# Fitting a nanobody to a mixed surface on McjB

How can a binder cover exposed hydrophobic side chains while also satisfying the charged groups and backbone atoms beside them? Burying a nonpolar surface is usually favorable, but stripping water from a polar group is costly unless a partner replaces it. This is the problem posed by a site on the microcin J25-processing protein McjB C-terminal domain-containing protein from Actinomycetes.

The target sequence, possibly a single domain of that protein: MNRPLDAARPRLSPRRRLPARTAVAAACLLARLSPRHLRAVLSLLRRGARPATHDQALAARRDVTATSTLCAGRYCLQRSLAVVLLCRLRGTWPAWCTGVRMPPFAAHAWVEVDGRPVGEPEDVATYHVLITVPPK

The starting nanobody (VHH): QVQLVESGGGLVRPGGSLRLSCAASGSIADFEQVGWYRQAPGKQRELVARILISGFKDYADSVKGRFTISRDNAKNAVYLQMNSLKPEDTAVYYCNAENFFRREGDYWGQGTQVTVSS

Here is the predicted structure of the unmutated complex.
Amino acid sequence: MNRPLDAARPRLSPRRRLPARTAVAAACLLARLSPRHLRAVLSLLRRGARPATHDQALAARRDVTATSTLCAGRYCLQRSLAVVLLCRLRGTWPAWCTGVRMPPFAAHAWVEVDGRPVGEPEDVATYHVLITVPPK
Amino acid sequence: QVQLVESGGGLVRPGGSLRLSCAASGSIADFEQVGWYRQAPGKQRELVARILISGFKDYADSVKGRFTISRDNAKNAVYLQMNSLKPEDTAVYYCNAENFFRREGDYWGQGTQVTVSS
Repeated sequence: MNRPLDAARPRLSPRRRLPARTAVAAACLLARLSPRHLRAVLSLLRRGARPATHDQALAARRDVTATSTLCAGRYCLQRSLAVVLLCRLRGTWPAWCTGVRMPPFAAHAWVEVDGRPVGEPEDVATYHVLITVPPK
Repeated sequence: QVQLVESGGGLVRPGGSLRLSCAASGSIADFEQVGWYRQAPGKQRELVARILISGFKDYADSVKGRFTISRDNAKNAVYLQMNSLKPEDTAVYYCNAENFFRREGDYWGQGTQVTVSS
């Protein structure tokens, strides 16, 4: 089994690490919801938040992946949810998205600012969006 | 868990029409995909048509312009209207409901036979 990448990731201060870990834990619970319920909960949580900037969303994404091996790896749904929740704790909201590529078929979850996926490969911008909860 | 039951298959002459129905035992509104696949003898199961949760309808090239997929969320039903049927459309047709991000997200019906023959 390959060794975790923990040694290569920057350490976060406790003030940044605790909120990021909290967001990851909440995201894992939210990831169990049906798509309809997830959209509804996120739409409720979005209320009162200002639109995130790209830098704010990227910083949140880096904090999430620095505190969670799960979110650094294959779990794009949990990662995207943790990023949006951490942004919300910081008073902002990026667009949360799921989508598919065809062909070859692939499903993915991410966050966007101004139509640009944050911290994602360039081809994610070409996905067909299934669900989005944008800033309001 | 959701159970899917297909109906409406049968024998039809080339150029004819059939309407397949898929009844679900529970809500299908929450699935990221609902659709129809088919499998002819000796071939792999292939996509015929699907509706994504976004509302986008995706059709196999071989059926575009001839088949129309629709759904009725209040009745928990999915339909496939098949027009201008050809012998190569002969297959067992399966209803499918699928969630992409959950491990236990795929559901399949038992299938209904469609035979297009003189």

Every structure and outcome here comes from computational prediction rather than measurement. Numbering runs sequentially along each chain, without an antibody scheme. Each mutant carries replacements in the binder and is compared with the incumbent, the best design so far.

## The CDR3 phenylalanines and the loops beside them

The first mutant combines p.Ser54Arg, p.Phe56Gln and p.Phe101Thr. In the binder's CDR2, Ser54 hydrogen-bonds to target His128 and touches Leu130, while Phe56 lies against target Met102 and His128. In CDR3, Phe101 meets target Leu77, Thr98, Ala107, His108 and Ala109. The mutant is far inferior by the score, and no reliable binding arrangement emerges. Losing both aromatic rings probably removes too much hydrophobic surface, although the replacements cannot be judged separately.

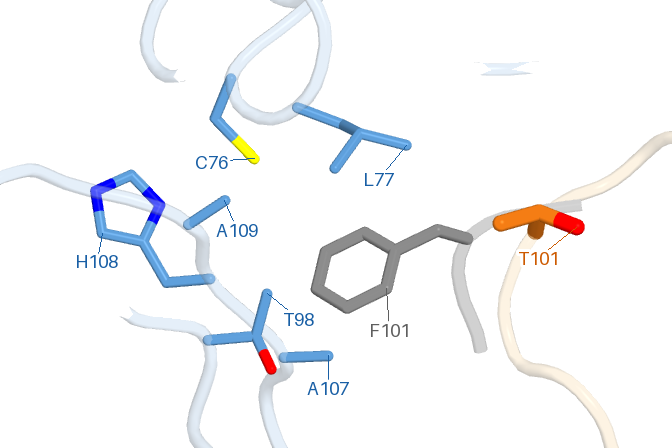
The p.Phe101Thr replacement is overlaid on the earlier pose near target Leu77, Thr98 and His108, with the old side chain gray, the new orange and target residues blue. These views use one predicted model apiece and draw its polar contacts as dashes; the description keeps to bonds found in a majority of the models.

Next, p.Ala29Ser accompanies p.Phe101Asn. Ala29, in CDR1, only grazes target Arg36, whereas binder Phe101 fills the patch around target Leu77 and Ala107. The pair is expected to hurt greatly. The nanobody cannot be placed with confidence, plausibly because a small polar amide is a poor substitute for a broad ring.

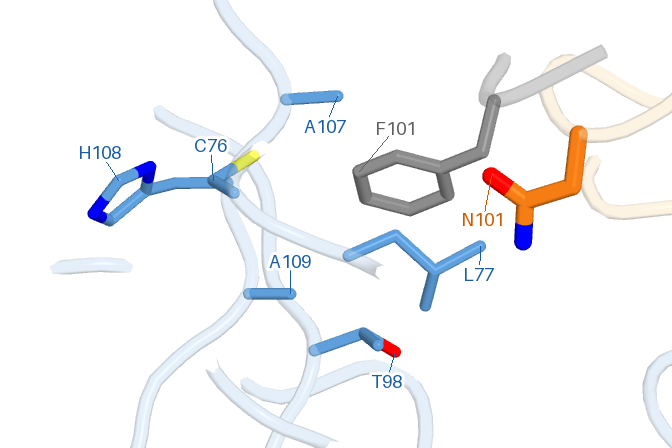
The p.Phe101Asn replacement is laid onto the earlier pose beside target Leu77, Thr98 and Ala107.

Another mutant joins p.Asp30Gln to p.Phe101His. Asp30, in CDR1, touches target Ser34 and forms a salt bridge with target Arg36, and binder Phe101 occupies the same patch as before. By the score, this mutant falls far below the incumbent, and its placement is uncertain. Histidine keeps a ring but may be too polar here, and neutral glutamine cannot form the salt bridge.

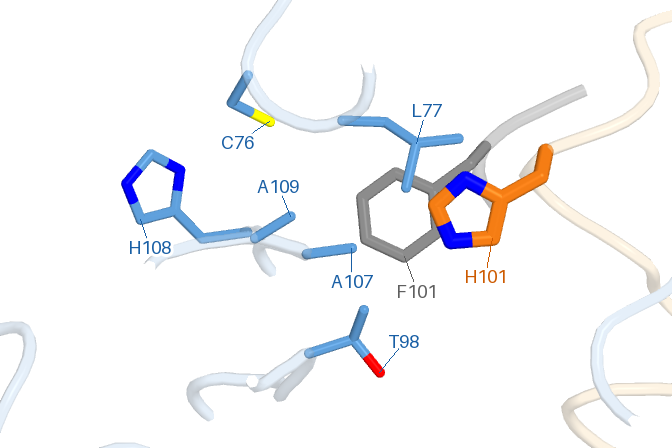
Target Leu77, Ala107 and His108 surround p.Phe101His, superimposed on the earlier pose.

With p.Asp30Glu and p.Leu52Asp, the changes fall on the binder's partner for target Arg36 and on a CDR2 leucine resting against target Leu130. They are expected to hurt severely, and no dependable complex is predicted. Glutamate preserves the charge at position 30, so the likelier problem is a new carboxylate facing a hydrophobic side chain.

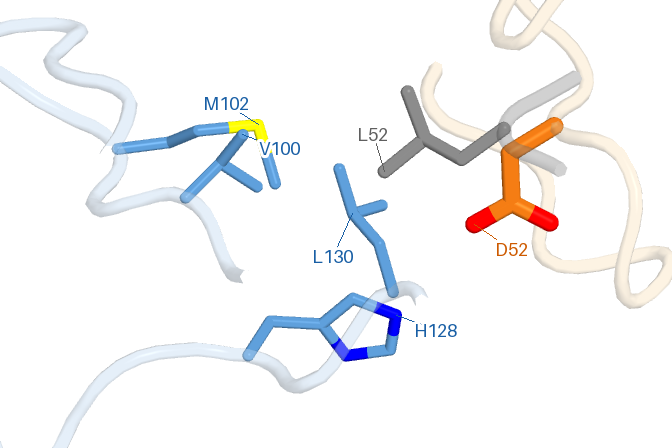
The p.Leu52Asp replacement is overlaid on the earlier pose near target Val100, Met102 and Leu130.

The pair p.Asp30His and p.Phe101Val alters the salt bridge to target Arg36 and the ring beside target Leu77. The result is far inferior by the score, with no trustworthy placement. Valine is hydrophobic but may be too short to span the patch, though losing the acid could also matter.

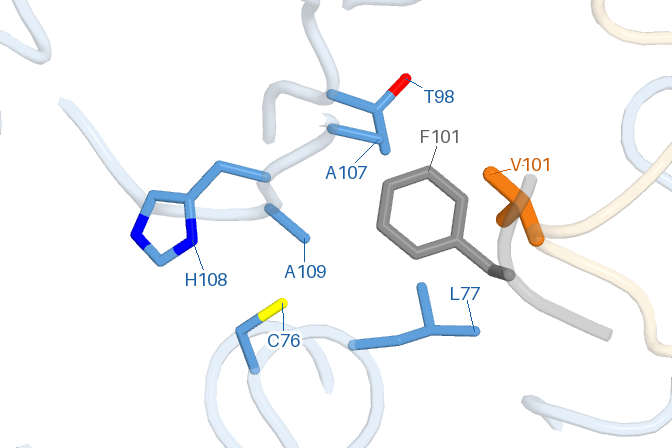
The p.Phe101Val replacement is set onto the earlier pose among target Leu77, Thr98 and Ala109.

Now come p.Glu32Leu, p.Asp58Phe and p.Phe100Val. Binder Glu32, in CDR1, touches target Pro35, and Asp58, in CDR2, brushes target Met102. Phe100, in CDR3, contacts target Val100, Phe105, Ala107 and Leu130. Together the replacements are expected to hurt badly. No convincing arrangement remains, perhaps because shrinking the CDR3 ring leaves that nonpolar cluster poorly covered.

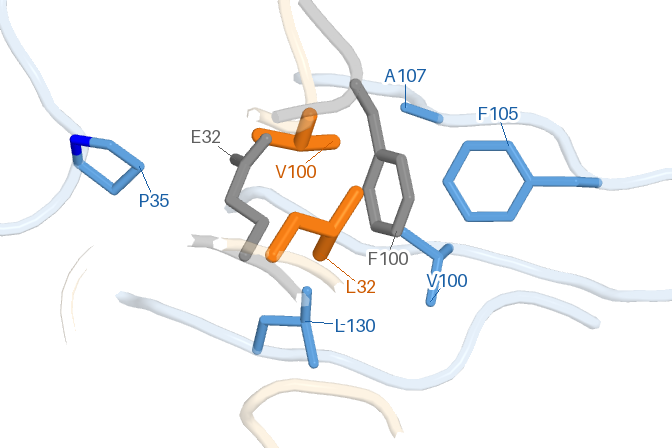
The replacements p.Phe100Val and p.Glu32Leu appear with target Pro35, Val100, Phe105 and Leu130.

In p.Leu52Glu with p.Phe100Ile, both original residues touch target Leu130, and the ring also reaches target Phe105. This mutant is greatly inferior by the score. The nanobody is modelled in a different position, where its Glu52 forms a salt bridge with target Arg61 and its Ile100 meets target Leu70. These new contacts probably reflect a poor fit at the original site.

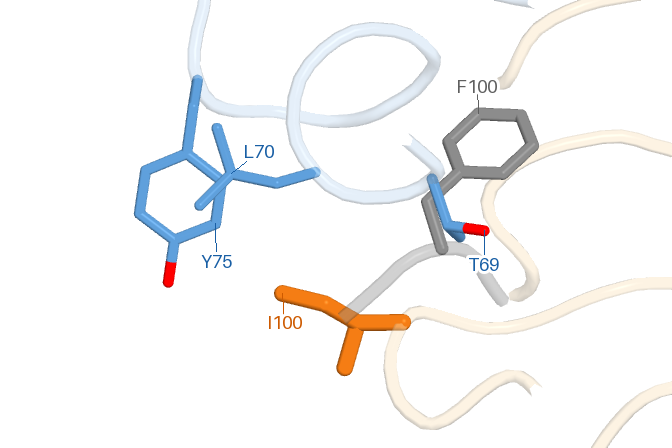
The p.Phe100Ile replacement is shown near target Thr69, Leu70 and Tyr75, with the old binder laid onto the new pose.

The following mutant carries p.Ala29Tyr, p.Asp30Thr and p.Phe100Trp. The original CDR1 residues sit by target Arg36, while the phenylalanine covers target Val100 and Phe105. The combination is expected to hurt greatly, and it yields no reliable pose. Tryptophan may be too bulky, but the added tyrosine and the missing acid are also possible causes. The starting design remains the incumbent.

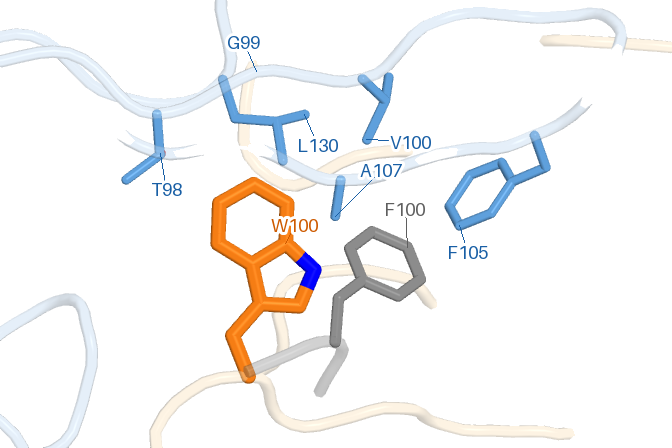
The p.Phe100Trp replacement is superimposed on the earlier pose beside target Val100, Phe105 and Ala107.

## Between the target's Pro35 helix and His128 strand

Consider p.Phe56Leu with p.Asn99Arg. Binder Phe56 contacts target Met102 and His128, and Asn99, in CDR3, scarcely reaches target Pro35. The mutant is superior by the score and becomes the incumbent. Binder Leu56 keeps only the His128 contact, while Arg99 settles against the proline, perhaps helped by its longer reach. Binder Asp30 exchanges its salt bridge for a hydrogen bond to the backbone of target Arg36. Either replacement could account for the gain.

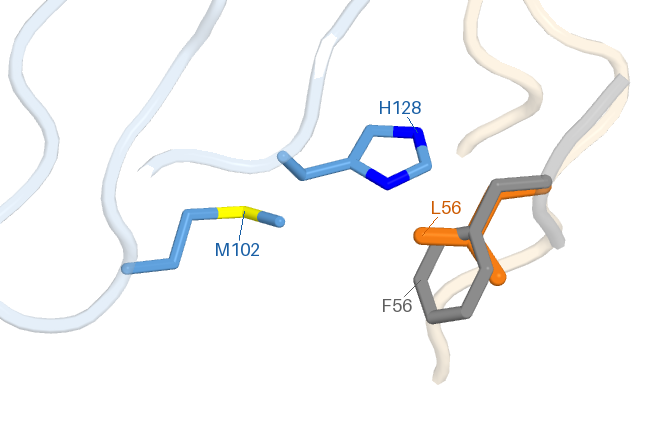
The p.Phe56Leu replacement is shown beside target Met102 and His128.

On this background come p.Asp30Asn and p.Phe101Asn. Binder Asp30 now hydrogen-bonds to target Ser34 and the Arg36 backbone, and the patch under binder Phe101 includes target Cys76. The replacements are expected to hurt severely and are discarded. The pose is again unresolved. Every mutant lacking Phe101 has fared badly, which suggests that the ring matters, although it is never replaced alone.

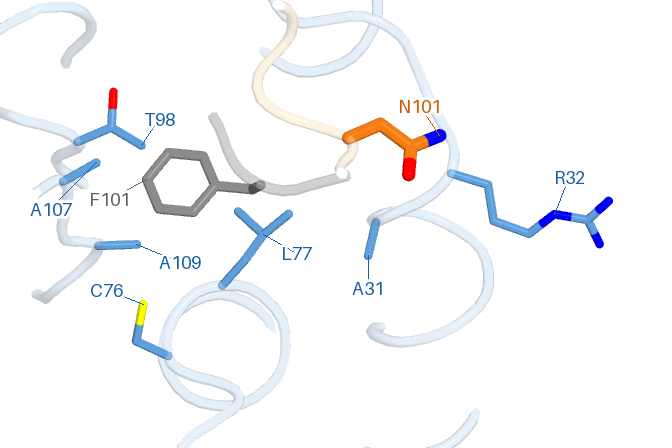
The p.Phe101Asn replacement is overlaid on the earlier pose near target Cys76, Leu77 and Thr98.

The next pairing is p.Glu32Asp and p.Leu52Phe. In the incumbent, Glu32 touches target Pro35 and Leu130, while Leu52 touches only Leu130. These changes are expected to help, and both are carried forward. Binder Phe52 spreads across target Val100, Met102, Phe105 and Leu130, and the shorter Asp32 retains the proline contact. Binder Asp30 regains its salt bridge in place of the backbone bond, while Ser54 loses its hydrogen bond to target His128. Broader hydrophobic coverage is a plausible explanation, consistent with the poor showing of mutants with acids at position 52.

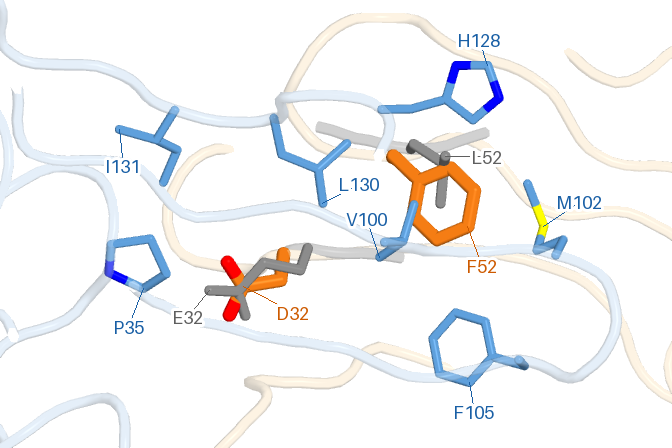
The replacements p.Leu52Phe and p.Glu32Asp appear with target Pro35, Val100, Met102, Phe105 and Leu130.

## Around the target's Val129 and Leu130

Another mutant combines p.Ser54Asn and p.Phe100Leu. Binder Ser54 rests on target Leu130, and binder Phe100 covers target Val100, Phe105, Ala107 and Leu130. The score is essentially level, so the incumbent stays. Binder Asn54 adds a hydrogen bond to the backbone of target Val129, while Leu100 reaches only target Phe105 and Ala107. Binder Arg102 also loses its bonds to the target backbone. Gains and losses may cancel, and leucine appears tolerable in this setting.

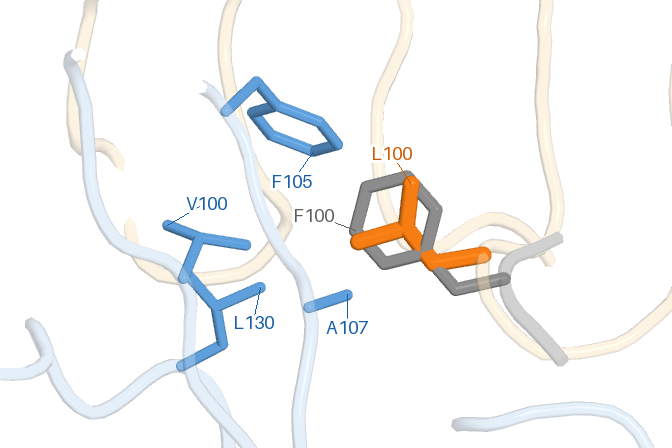
The p.Phe100Leu replacement faces target Val100, Phe105, Ala107 and Leu130.

Within CDR2, p.Ile53Leu and p.Leu56Phe change residues that touch target Ile131 and His128, respectively. This mutant is inferior by the score and is set aside. Binder Leu53 keeps the Ile131 contact, Phe56 recovers target Met102, and Ser54 again hydrogen-bonds to target His128. These contacts do not explain the decline.

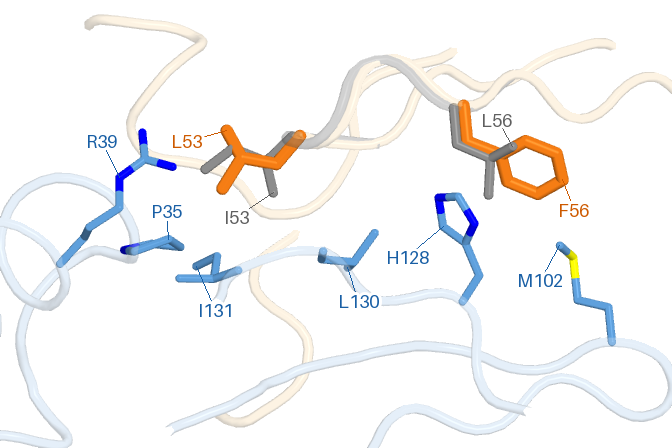
The replacements p.Ile53Leu and p.Leu56Phe are shown with target Met102, His128, Leu130 and Ile131.

Next, p.Gln33Val accompanies p.Ser54Asn. Gln33, in CDR1, has no persistent contact with the target, and binder Ser54 lies against target Leu130. The pair is expected to make little difference and is not adopted. Binder Val33 likewise finds no steady partner, while Asn54 again bonds to the target's Val129 backbone. A new hydrogen bond may do little more than repay the cost of displacing water.

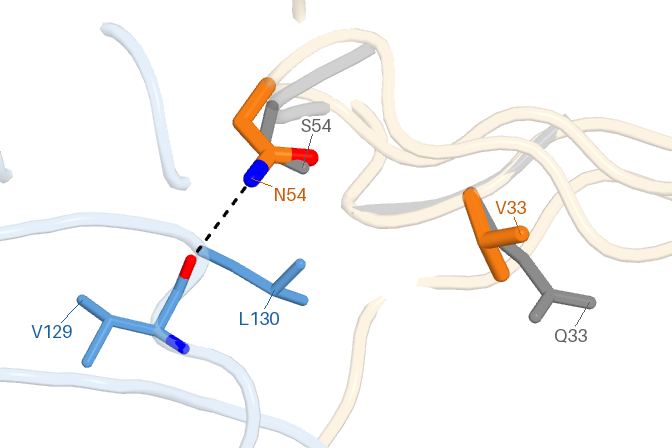
The replacements p.Ser54Asn and p.Gln33Val are drawn with target Val129 and Leu130.

## The rim of the interface

A further mutant brings together p.Ser54Asn, p.Arg102Gln and p.Asp106Asn. Binder Ser54 touches target Leu130. In CDR3, Arg102 hydrogen-bonds to the backbone of target Ala31 and Leu33, and Asp106 has no lasting target contact. The mutant proves superior by the score and takes over as incumbent. Binder Gln102 bonds to the backbone of target Arg32 and Leu33, and Asn54 to that of target Val129. Binder Ala29 now rests against target Arg36, while Asn106 still lacks a steady contact.

Since the earlier Asn54 mutants only tie, the CDR3 replacements probably contribute. Neutral glutamine may suit a stretch bearing target Arg32 and Arg36 better than another positive charge does, but its effect is not isolated.

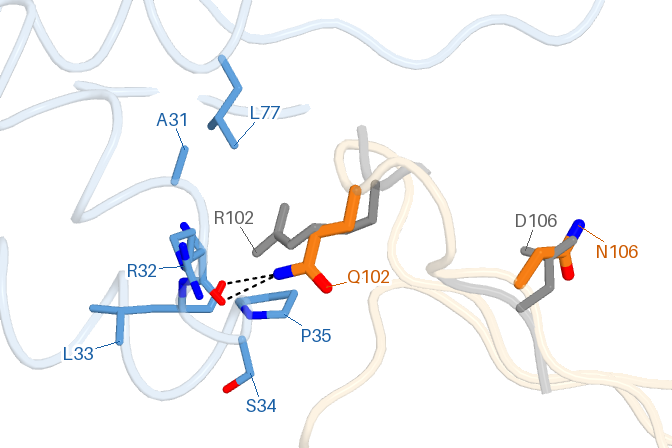
The replacements p.Arg102Gln and p.Asp106Asn appear with target Ala31, Arg32 and Leu33.

The replacements p.Ala29Gly, p.Leu56Ile and p.Asp58Ile affect binder residues that now touch target Arg36, His128 and Met102, respectively. They are expected to hurt, so the incumbent stands. Binder Gly29 only skims the arginine and Ile56 has no stable contact, although Ile58 still meets the methionine. Removing a methyl group and moving a side-chain branch probably loosen the packing at the rim.

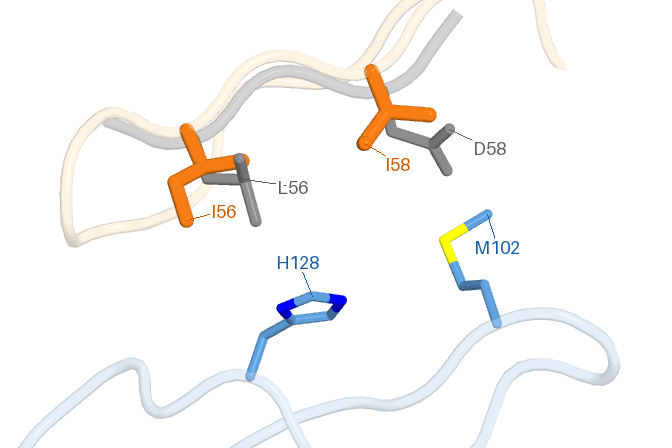
The replacements p.Asp58Ile and p.Leu56Ile are shown near target Met102 and His128.

## The whole interface

The best design overall carries p.Glu32Asp, p.Leu52Phe, p.Ser54Asn, p.Phe56Leu, p.Asn99Arg, p.Arg102Gln and p.Asp106Asn. By the score, it is far superior to the starting nanobody.

Its sequence: QVQLVESGGGLVRPGGSLRLSCAASGSIADFDQVGWYRQAPGKQRELVARIFINGLKDYADSVKGRFTISRDNAKNAVYLQMNSLKPEDTAVYYCNAERFFQREGNYWGQGTQVTVSS

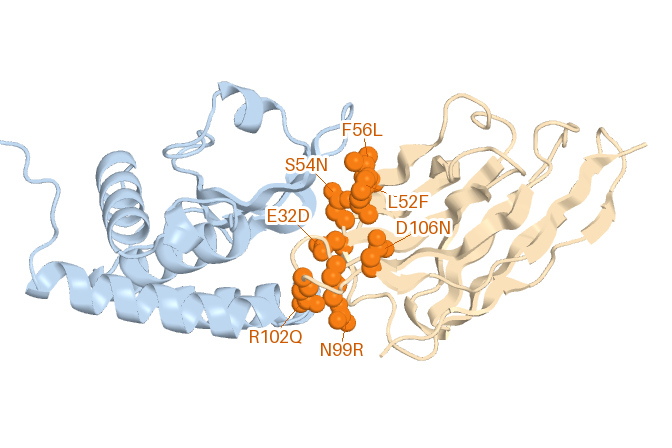
The final complex shows the target in pale blue and the binder in pale orange, with side chains that differ from the start as orange spheres.

The predictions favor an aromatic center. Binder Phe101 covers the patch around target Leu77, Thr98 and Ala107, while binder Phe52 and Phe100 share the nonpolar surface around target Val100 and Phe105. Leucine appears acceptable at binder position 100. Beside this center, the favored design places Ile53 against target Ile131 and Leu56 against target His128.

At the rim, the predictions favor an aspartate at binder position 30 for target Ser34 and Arg36, Asp32 and Arg99 against target Pro35, and neutral amides at binder positions 54 and 102 to hydrogen-bond with the target backbone.

They disfavor acids at binder position 52, smaller or more polar residues at 101, and valine, isoleucine or tryptophan at 100. Each of these preferences is inferred from replacements made in combination, so the broad pattern of a hydrophobic center with a matched polar rim is better supported than any single assignment.